Client: Which surface does my binder cover? The target is a Mu transposase domain-containing protein from Actinomycetes.

Target: MDTLAELNAVIDRWDQEDDARRIRSRPRTIGEYFAAEQPLLAPLPEEPFETGRLPTPGVDRYSQICVMMNRYSVPVRLIGRTIRVMLHASELVVYDGREEVARHERPIARNGSRLELDHYLEALIRKPGALPGATALDQARAAGRFTPMHDAWWEAAVKAHGERDGTRALIEALLLSRHLPHNTSSPASPQP

Starting minibinder: SLVKEFKKWAKDLKISFMKNIDGFSPEEQKELKKLYKKIKKSMRAVIKEAEKEEKKKKKKKKKR

Backbone model:
């Protein structure tokens, strides 16, 4: 059960690194261990960004894949697995078998990342204290997907239930919203 | 008001859940219903806390 033990270790490491150091450190501290083993010296191949090739990268301990020098999150249930990727000109689509499980805009620059907060919710429920410092939360805020109304709800939830249980309640609401149409998923500021 | 926005979100979530729940597999329905039950309880408590804070703000404004 190496994959299960690695998942538990990743969850524990997230909790240990959720302070200001985690926020200010490179997001690839453990990923550097894995990324350093990838072909750093190879010329960047012209990946087919049409319908040609389907790269099959492995999902690292941070629930991320690396494609053409950029990192992308996938749902945490995929940690330790190899998945299929469809590259388009402006998007990256991830498949688990025939099922689309993630879709990201591709950054223009190299060494960028696209982290979707929704991919981490199951791990965050177990470790709610990791949410305030999560890079995926920072990106959700920057993209307008986590709004001041979410923060207002979060604050009220903390007042009602305490910091840990209030944060978990927010995460559970986000988790349910994953399965529902977008126009009903958030207070006052529905996301596209 | 903030309380109004929270109540709207809770109502919209309930409506969407009820409209969509039958489209999931039986196993997913069981898990989602359990999750919704937890969320409904916590949303009720969150809204109650927000109402309490709103009443405090109205009291302070009337005293001034």
């Amino acid at each position: 059960m190496d994959t299960l033990a690695e998942l538990n270790a990743v969850i524990d490491r997230w909790d240990q690194e959720d302070d200001a150091r985690r926020i200010r450190s490179r997001p690839r501290t453990i990923g550097e261990y894995f990324a350093a083993e990838q072909p750093l010296l190879a010329p960047l191949p012209e990946e087919p960004f049409e319908t040609g090739r389907l790269p099959t990268p492995g999902v690292d301990r941070y629930s991320q894949i690396c494609v053409m020098m950029n990192r992308y999150s996938v749902p945490v249930r995929l940690i330790g697995r190899t998945i299929r990727v469809m590259l388009h000109a402006s998007e990256l689509v991830v498949y688990d078998g025939r099922e689309e499980v993630a879709r990201h805009e591709r950054p223009i620059a190299r060494n960028g990342s696209r982290l979707e907060l929704d991919h981490y919710l199951e791990a965050l429920i177990r470790k709610p204290g990791a949410l305030p410092g999560a890079t995926a939360l920072d990106q959700a805020r920057a993209a307008g997907r986590f709004t001041p109304m979410h923060d207002a709800w979060w604050e009220a939830a903390v007042k009602a239930h305490g910091e840990r249980d209030g944060t978990r309640a927010l995460i559970e609401a986000l988790l349910l919203s994953r399965h529902l149409p977008h126009n009903t998923s958030s207070p006052a500021s529905p996301q596209p | 008001s903030l309380v109004k926005e929270f109540k709207k979100w809770a109502k919209d979530l309930k409506i969407s859940f009820m409209k969509n729940i039958d489209g999931f597999s039986p196993e997913e329905q069981k898990e989602l219903k359990k999750l919704y039950k937890k969320i409904k309880k916590s949303m009720r408590a969150v809204i109650k806390e927000a109402e309490k804070e709103e009443k405090k703000k109205k009291k302070k404004k009337k005293k001034r």

Consultant: A largely helical, nonpolar stretch from M149 to P187, against which the binder lays two helices. Residues I number above 64 are the target's; the rest, and all mutations, are the binder's. Structures and binding effects here are inferred by computation, not observed.

Client: What does F17I+V46N do?

Consultant: Computed binding goes down sharply. I17 keeps L176 and adds L180, while N46 hydrogen-bonds to the backbone of W153 and A157. The binder shifts, and S16 loses T184. Burying an amide may cost more than its bonds repay.

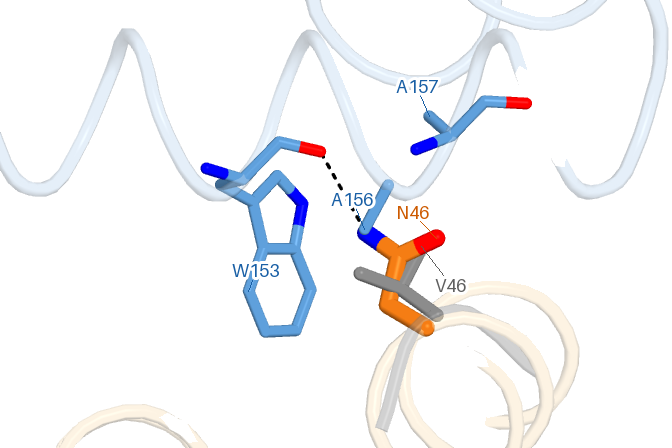
V46N beside target W153, A156 and A157, with the old side chain gray, the new orange and target residues blue. These views use one predicted model apiece and draw its polar contacts as dashes; the description keeps to bonds found in a majority of the models.

Client: And E5V+K38Y?

Consultant: It is strongly disfavored by the calculation. V5 still touches M149, and Y38 rests on E172 without lysine's salt bridge. That lost charge pairing is a plausible cause.

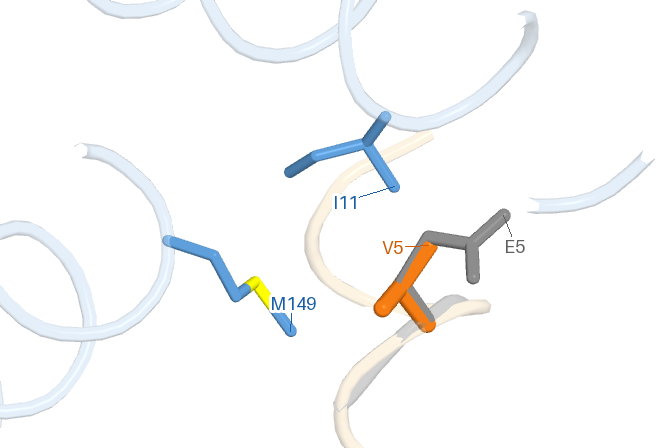
E5V with target I11 and M149.

Client: What about D12V+L32S?

Consultant: Computed binding holds about level, so the start remains the running best. V12 gives up a glancing contact with T184, and the small S32 leaves H179. The binder shifts and W9 gains M149 and L174, perhaps compensating.

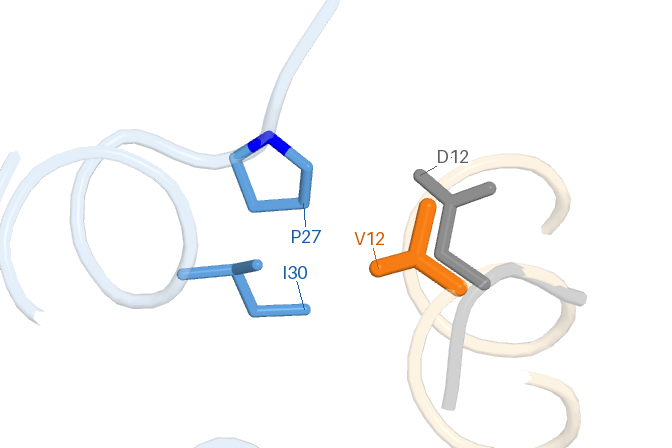
D12V with target P27 and I30.

Client: How does F17Y+A45L fare?

Consultant: Expected affinity hardly changes, and neither mutation is kept. The ring at 17 trades L176 for L180, and the larger L45 settles against H161, while S16 loses its hydrogen bond to T184.

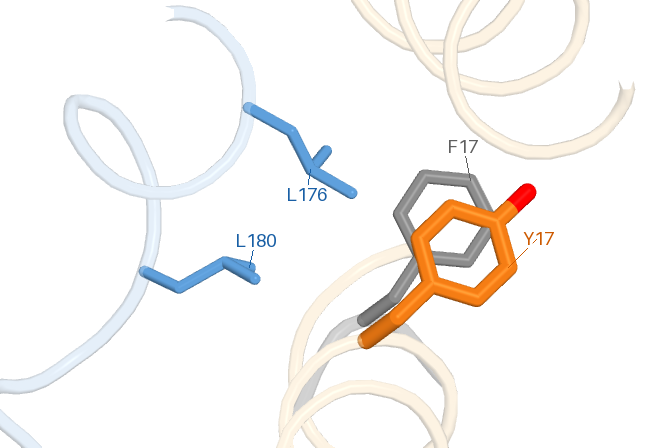
F17Y with target L176 and L180.

Client: And W9F+V46T?

Consultant: This variant is favored by the calculation and becomes the running best. The smaller F9 keeps W153 but leaves A173. T46, in the second helix, preserves valine's contacts with W153, A156 and A157 and adds a hydrogen bond to H161. A hydroxyl on a valine-like shape may suit that spot, though either mutation could be responsible.

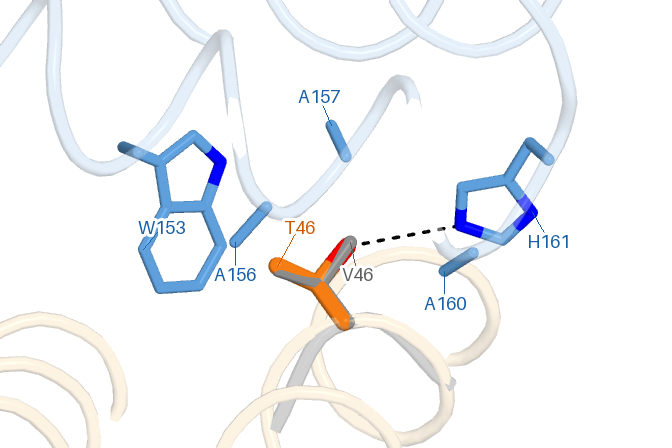
V46T with target W153, A156, A157, A160 and H161.

Client: From there, what does N20D+T46D do?

Consultant: It is expected to reduce affinity greatly. N20 lay against P181 and T46 against the W153 patch, but the variant cannot be placed reliably. A carboxylate on that nonpolar patch is probably costly.

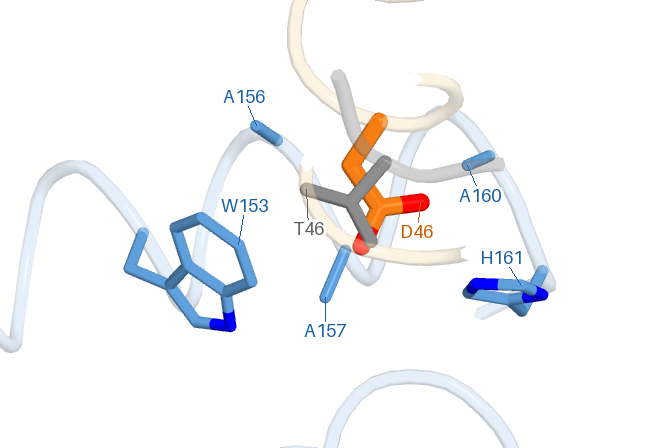
T46D overlaid on the earlier pose, with target W153, A156, A157 and H161.

Client: What about L35K+I39V?

Consultant: Computed binding goes down. V39 retains E172, A173 and L176, whereas K35 abandons leucine's contacts with E172, L175 and L176. Losing that nonpolar packing seems the likelier cause.

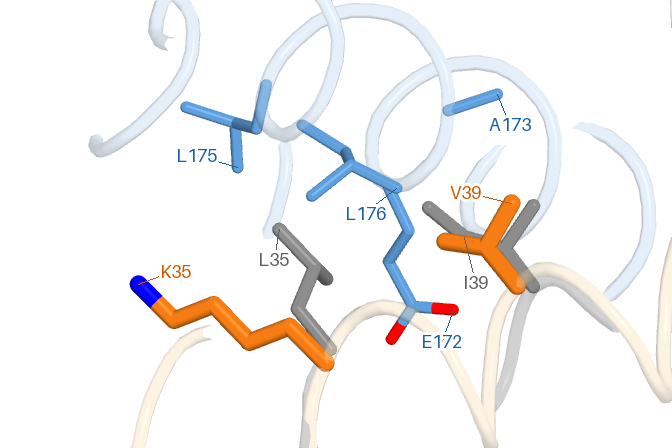
L35K+I39V with target E172, A173, L175 and L176.

Client: And I39V+E49Q?

Consultant: This pair is expected to enhance affinity and joins the running best. V39 still meets E172, A173 and L176, Q49 still meets K159 and A160, and E53 now reaches K159. The smaller valine may fit more comfortably, but such similar contacts don't settle which mutation helps.

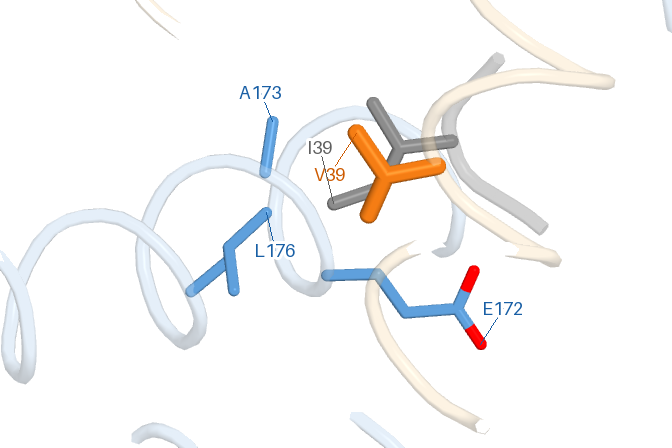
I39V with target E172, A173 and L176.

Client: How about E5L+F6Q, in the first helix?

Consultant: The calculation strongly disfavors it. F6 spanned M149, A152, W153 and A156; Q6 keeps only the last two. The binder shifts, L5 merely grazes M149, and L2 loses it. A flexible amide probably cannot replace the broad ring.

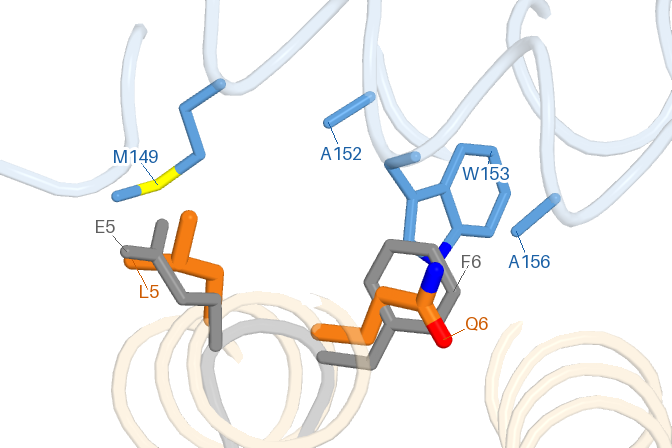
E5L+F6Q with target M149, A152, W153 and A156.

Client: And F6N+Y36F?

Consultant: Computed binding goes down. F36 touches L176 as tyrosine did. N6 holds only W153, with a hydrogen bond to its backbone, and L2 and E5 lose M149. F9 gains contacts, apparently too little to offset the missing ring.

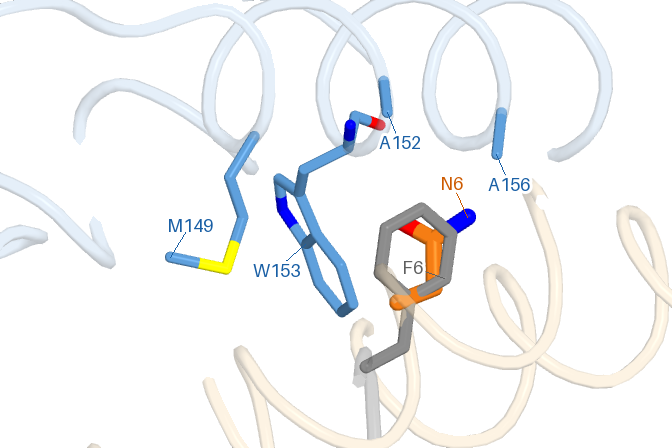
F6N with target M149, A152, W153 and A156.

Client: What does I15V+E31F do?

Consultant: The calculation is about indifferent, so the running best stands. Position 15 has no lasting target contact either way, and F31 only brushes L175 and H179. S42 and T46 lose their hydrogen bonds to H161, suggesting these are dispensable.

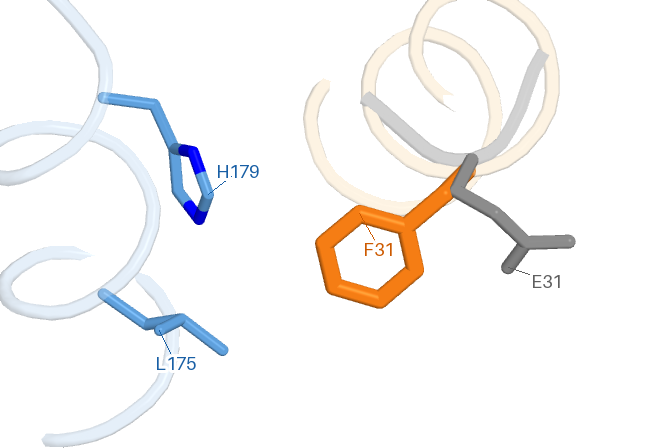
E31F with target L175 and H179.

Client: And T46S+E53R?

Consultant: It is expected to reduce affinity. Lacking threonine's methyl, S46 keeps W153 but loses A156, A157 and H161. R53 forms a salt bridge with E155 but brings positive charge near K159, where glutamate had rested. Either change could hurt.

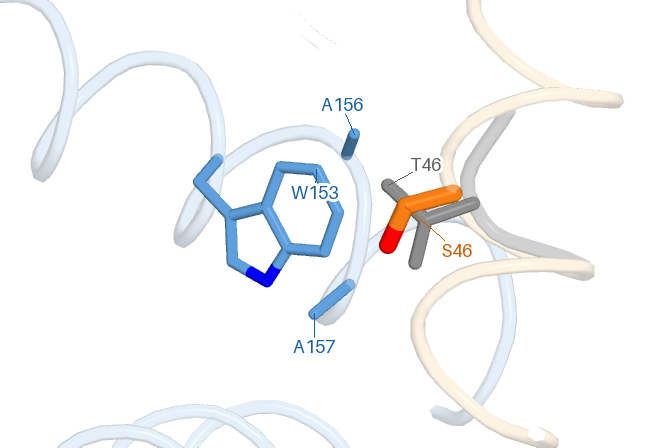
T46S with target W153, A156 and A157.

Client: What about L2P+L35I?

Consultant: This variant is disfavored by the calculation. P2 lets go of M149 and A152, and I35 keeps L176 but not E172 or L175. Leucine's reach may matter at both positions.

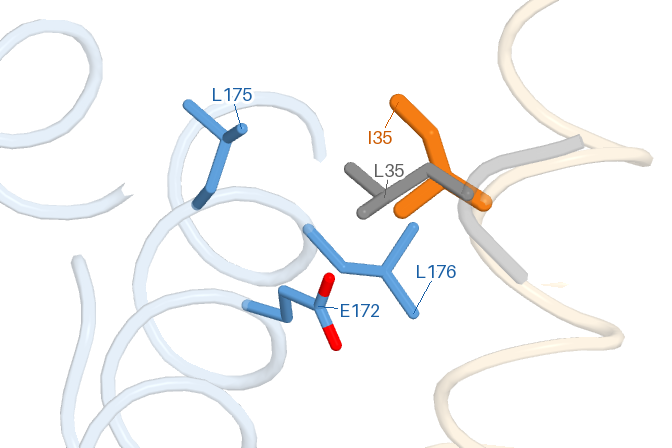
L35I with target E172, L175 and L176.

Client: And L2V+S16F?

Consultant: Computed binding goes down. The shorter V2 loses A152, while F16 spreads from serine's partner L180 onto H179 and P181. The binder shifts, parting N20 from P181 and breaking T46's hydrogen bond, so the added bulk may displace useful contacts.

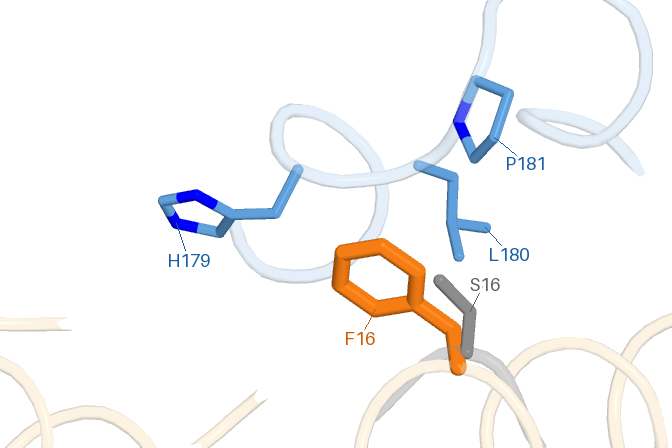
S16F with target H179, L180 and P181.

Client: How does E5D+N20E fare?

Consultant: Expected affinity stays about the same, and the pair is not carried forward. D5 still touches M149, and the longer E20 adds L180 to P181. Both positions seem to tolerate an acid.

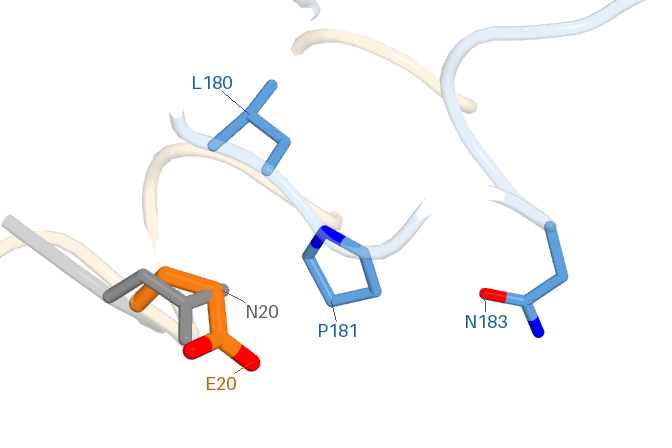
N20E with target L180, P181 and N183.

Client: And F6R+E53D?

Consultant: Computed binding falls steeply. No dependable bound arrangement emerges, so the new contacts are unknown. E53 had touched K159, but the likelier problem is a charge where F6 covered nonpolar surface from M149 to A156.

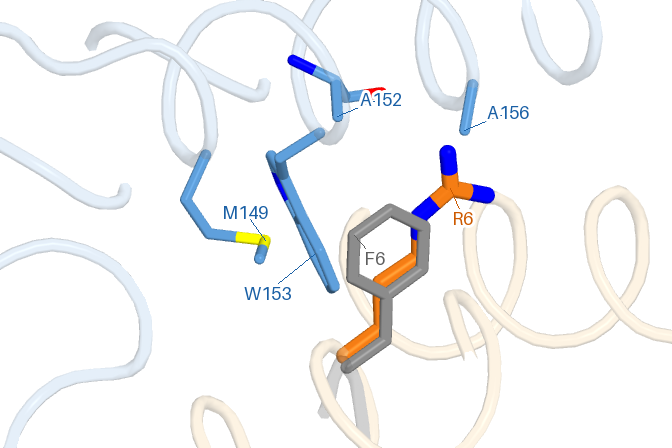
F6R overlaid on the earlier pose, with target M149, A152, W153 and A156.

Client: What about L32Y+V39I?

Consultant: It is expected to reduce affinity substantially. The restored I39 has valine's partners, while the bulkier Y32 moves from H179 to L176. The binder shifts, with F24 losing H179 and L35 losing E172. Crowding around L176 is a possible explanation.

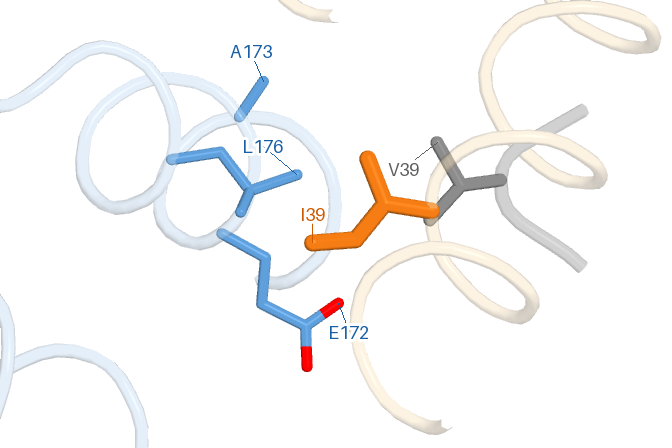
V39I with target E172, A173 and L176.

Client: And L35I+T46R?

Consultant: The calculation heavily disfavors it and finds no reliable placement. L35I appeared earlier in a milder loss, so I suspect the long, charged arginine fits poorly where threonine nestled against W153, A156 and A157.

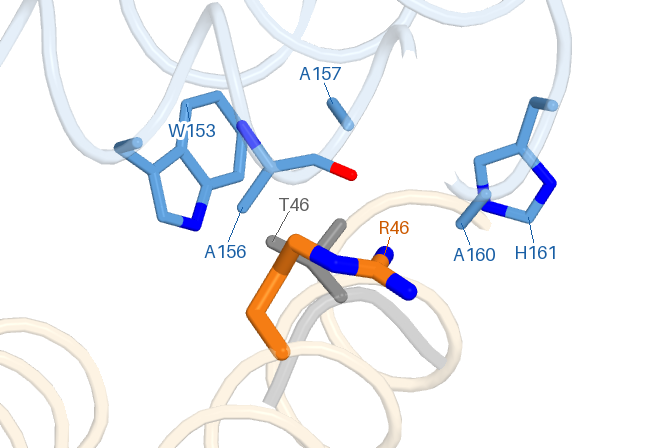
T46R with target W153, A156, A157, A160 and H161.

Client: Which design is best overall?

Consultant: The one carrying W9F+I39V+V46T+E49Q, with a confidently predicted interface and computed binding far above the start.

Its sequence: SLVKEFKKFAKDLKISFMKNIDGFSPEEQKELKKLYKKVKKSMRATIKQAEKEEKKKKKKKKKR

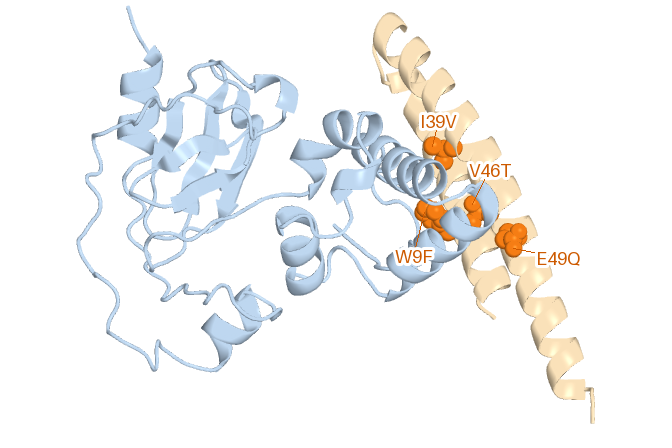
The final complex, target pale blue and binder pale orange, with side chains changed from the start as orange spheres.

Client: So what does this target want from a binder?

Consultant: The predictions favor well-fitted nonpolar coverage around W153 and L176, though paired mutations leave individual preferences tentative. Around W153, that means phenylalanine at 6 and 9 and a compact, branched threonine at 46, with leucine at 2 covering nearby M149 and A152. Around L176, it means leucine at 35 and valine at 39, the latter favored together with glutamine at 49. Lysine at 38, near E172, looks worth keeping.

They argue against polar or charged replacements at 6, charge, an amide or serine at 46, lysine or isoleucine at 35, and aromatic bulk at 16 or 32.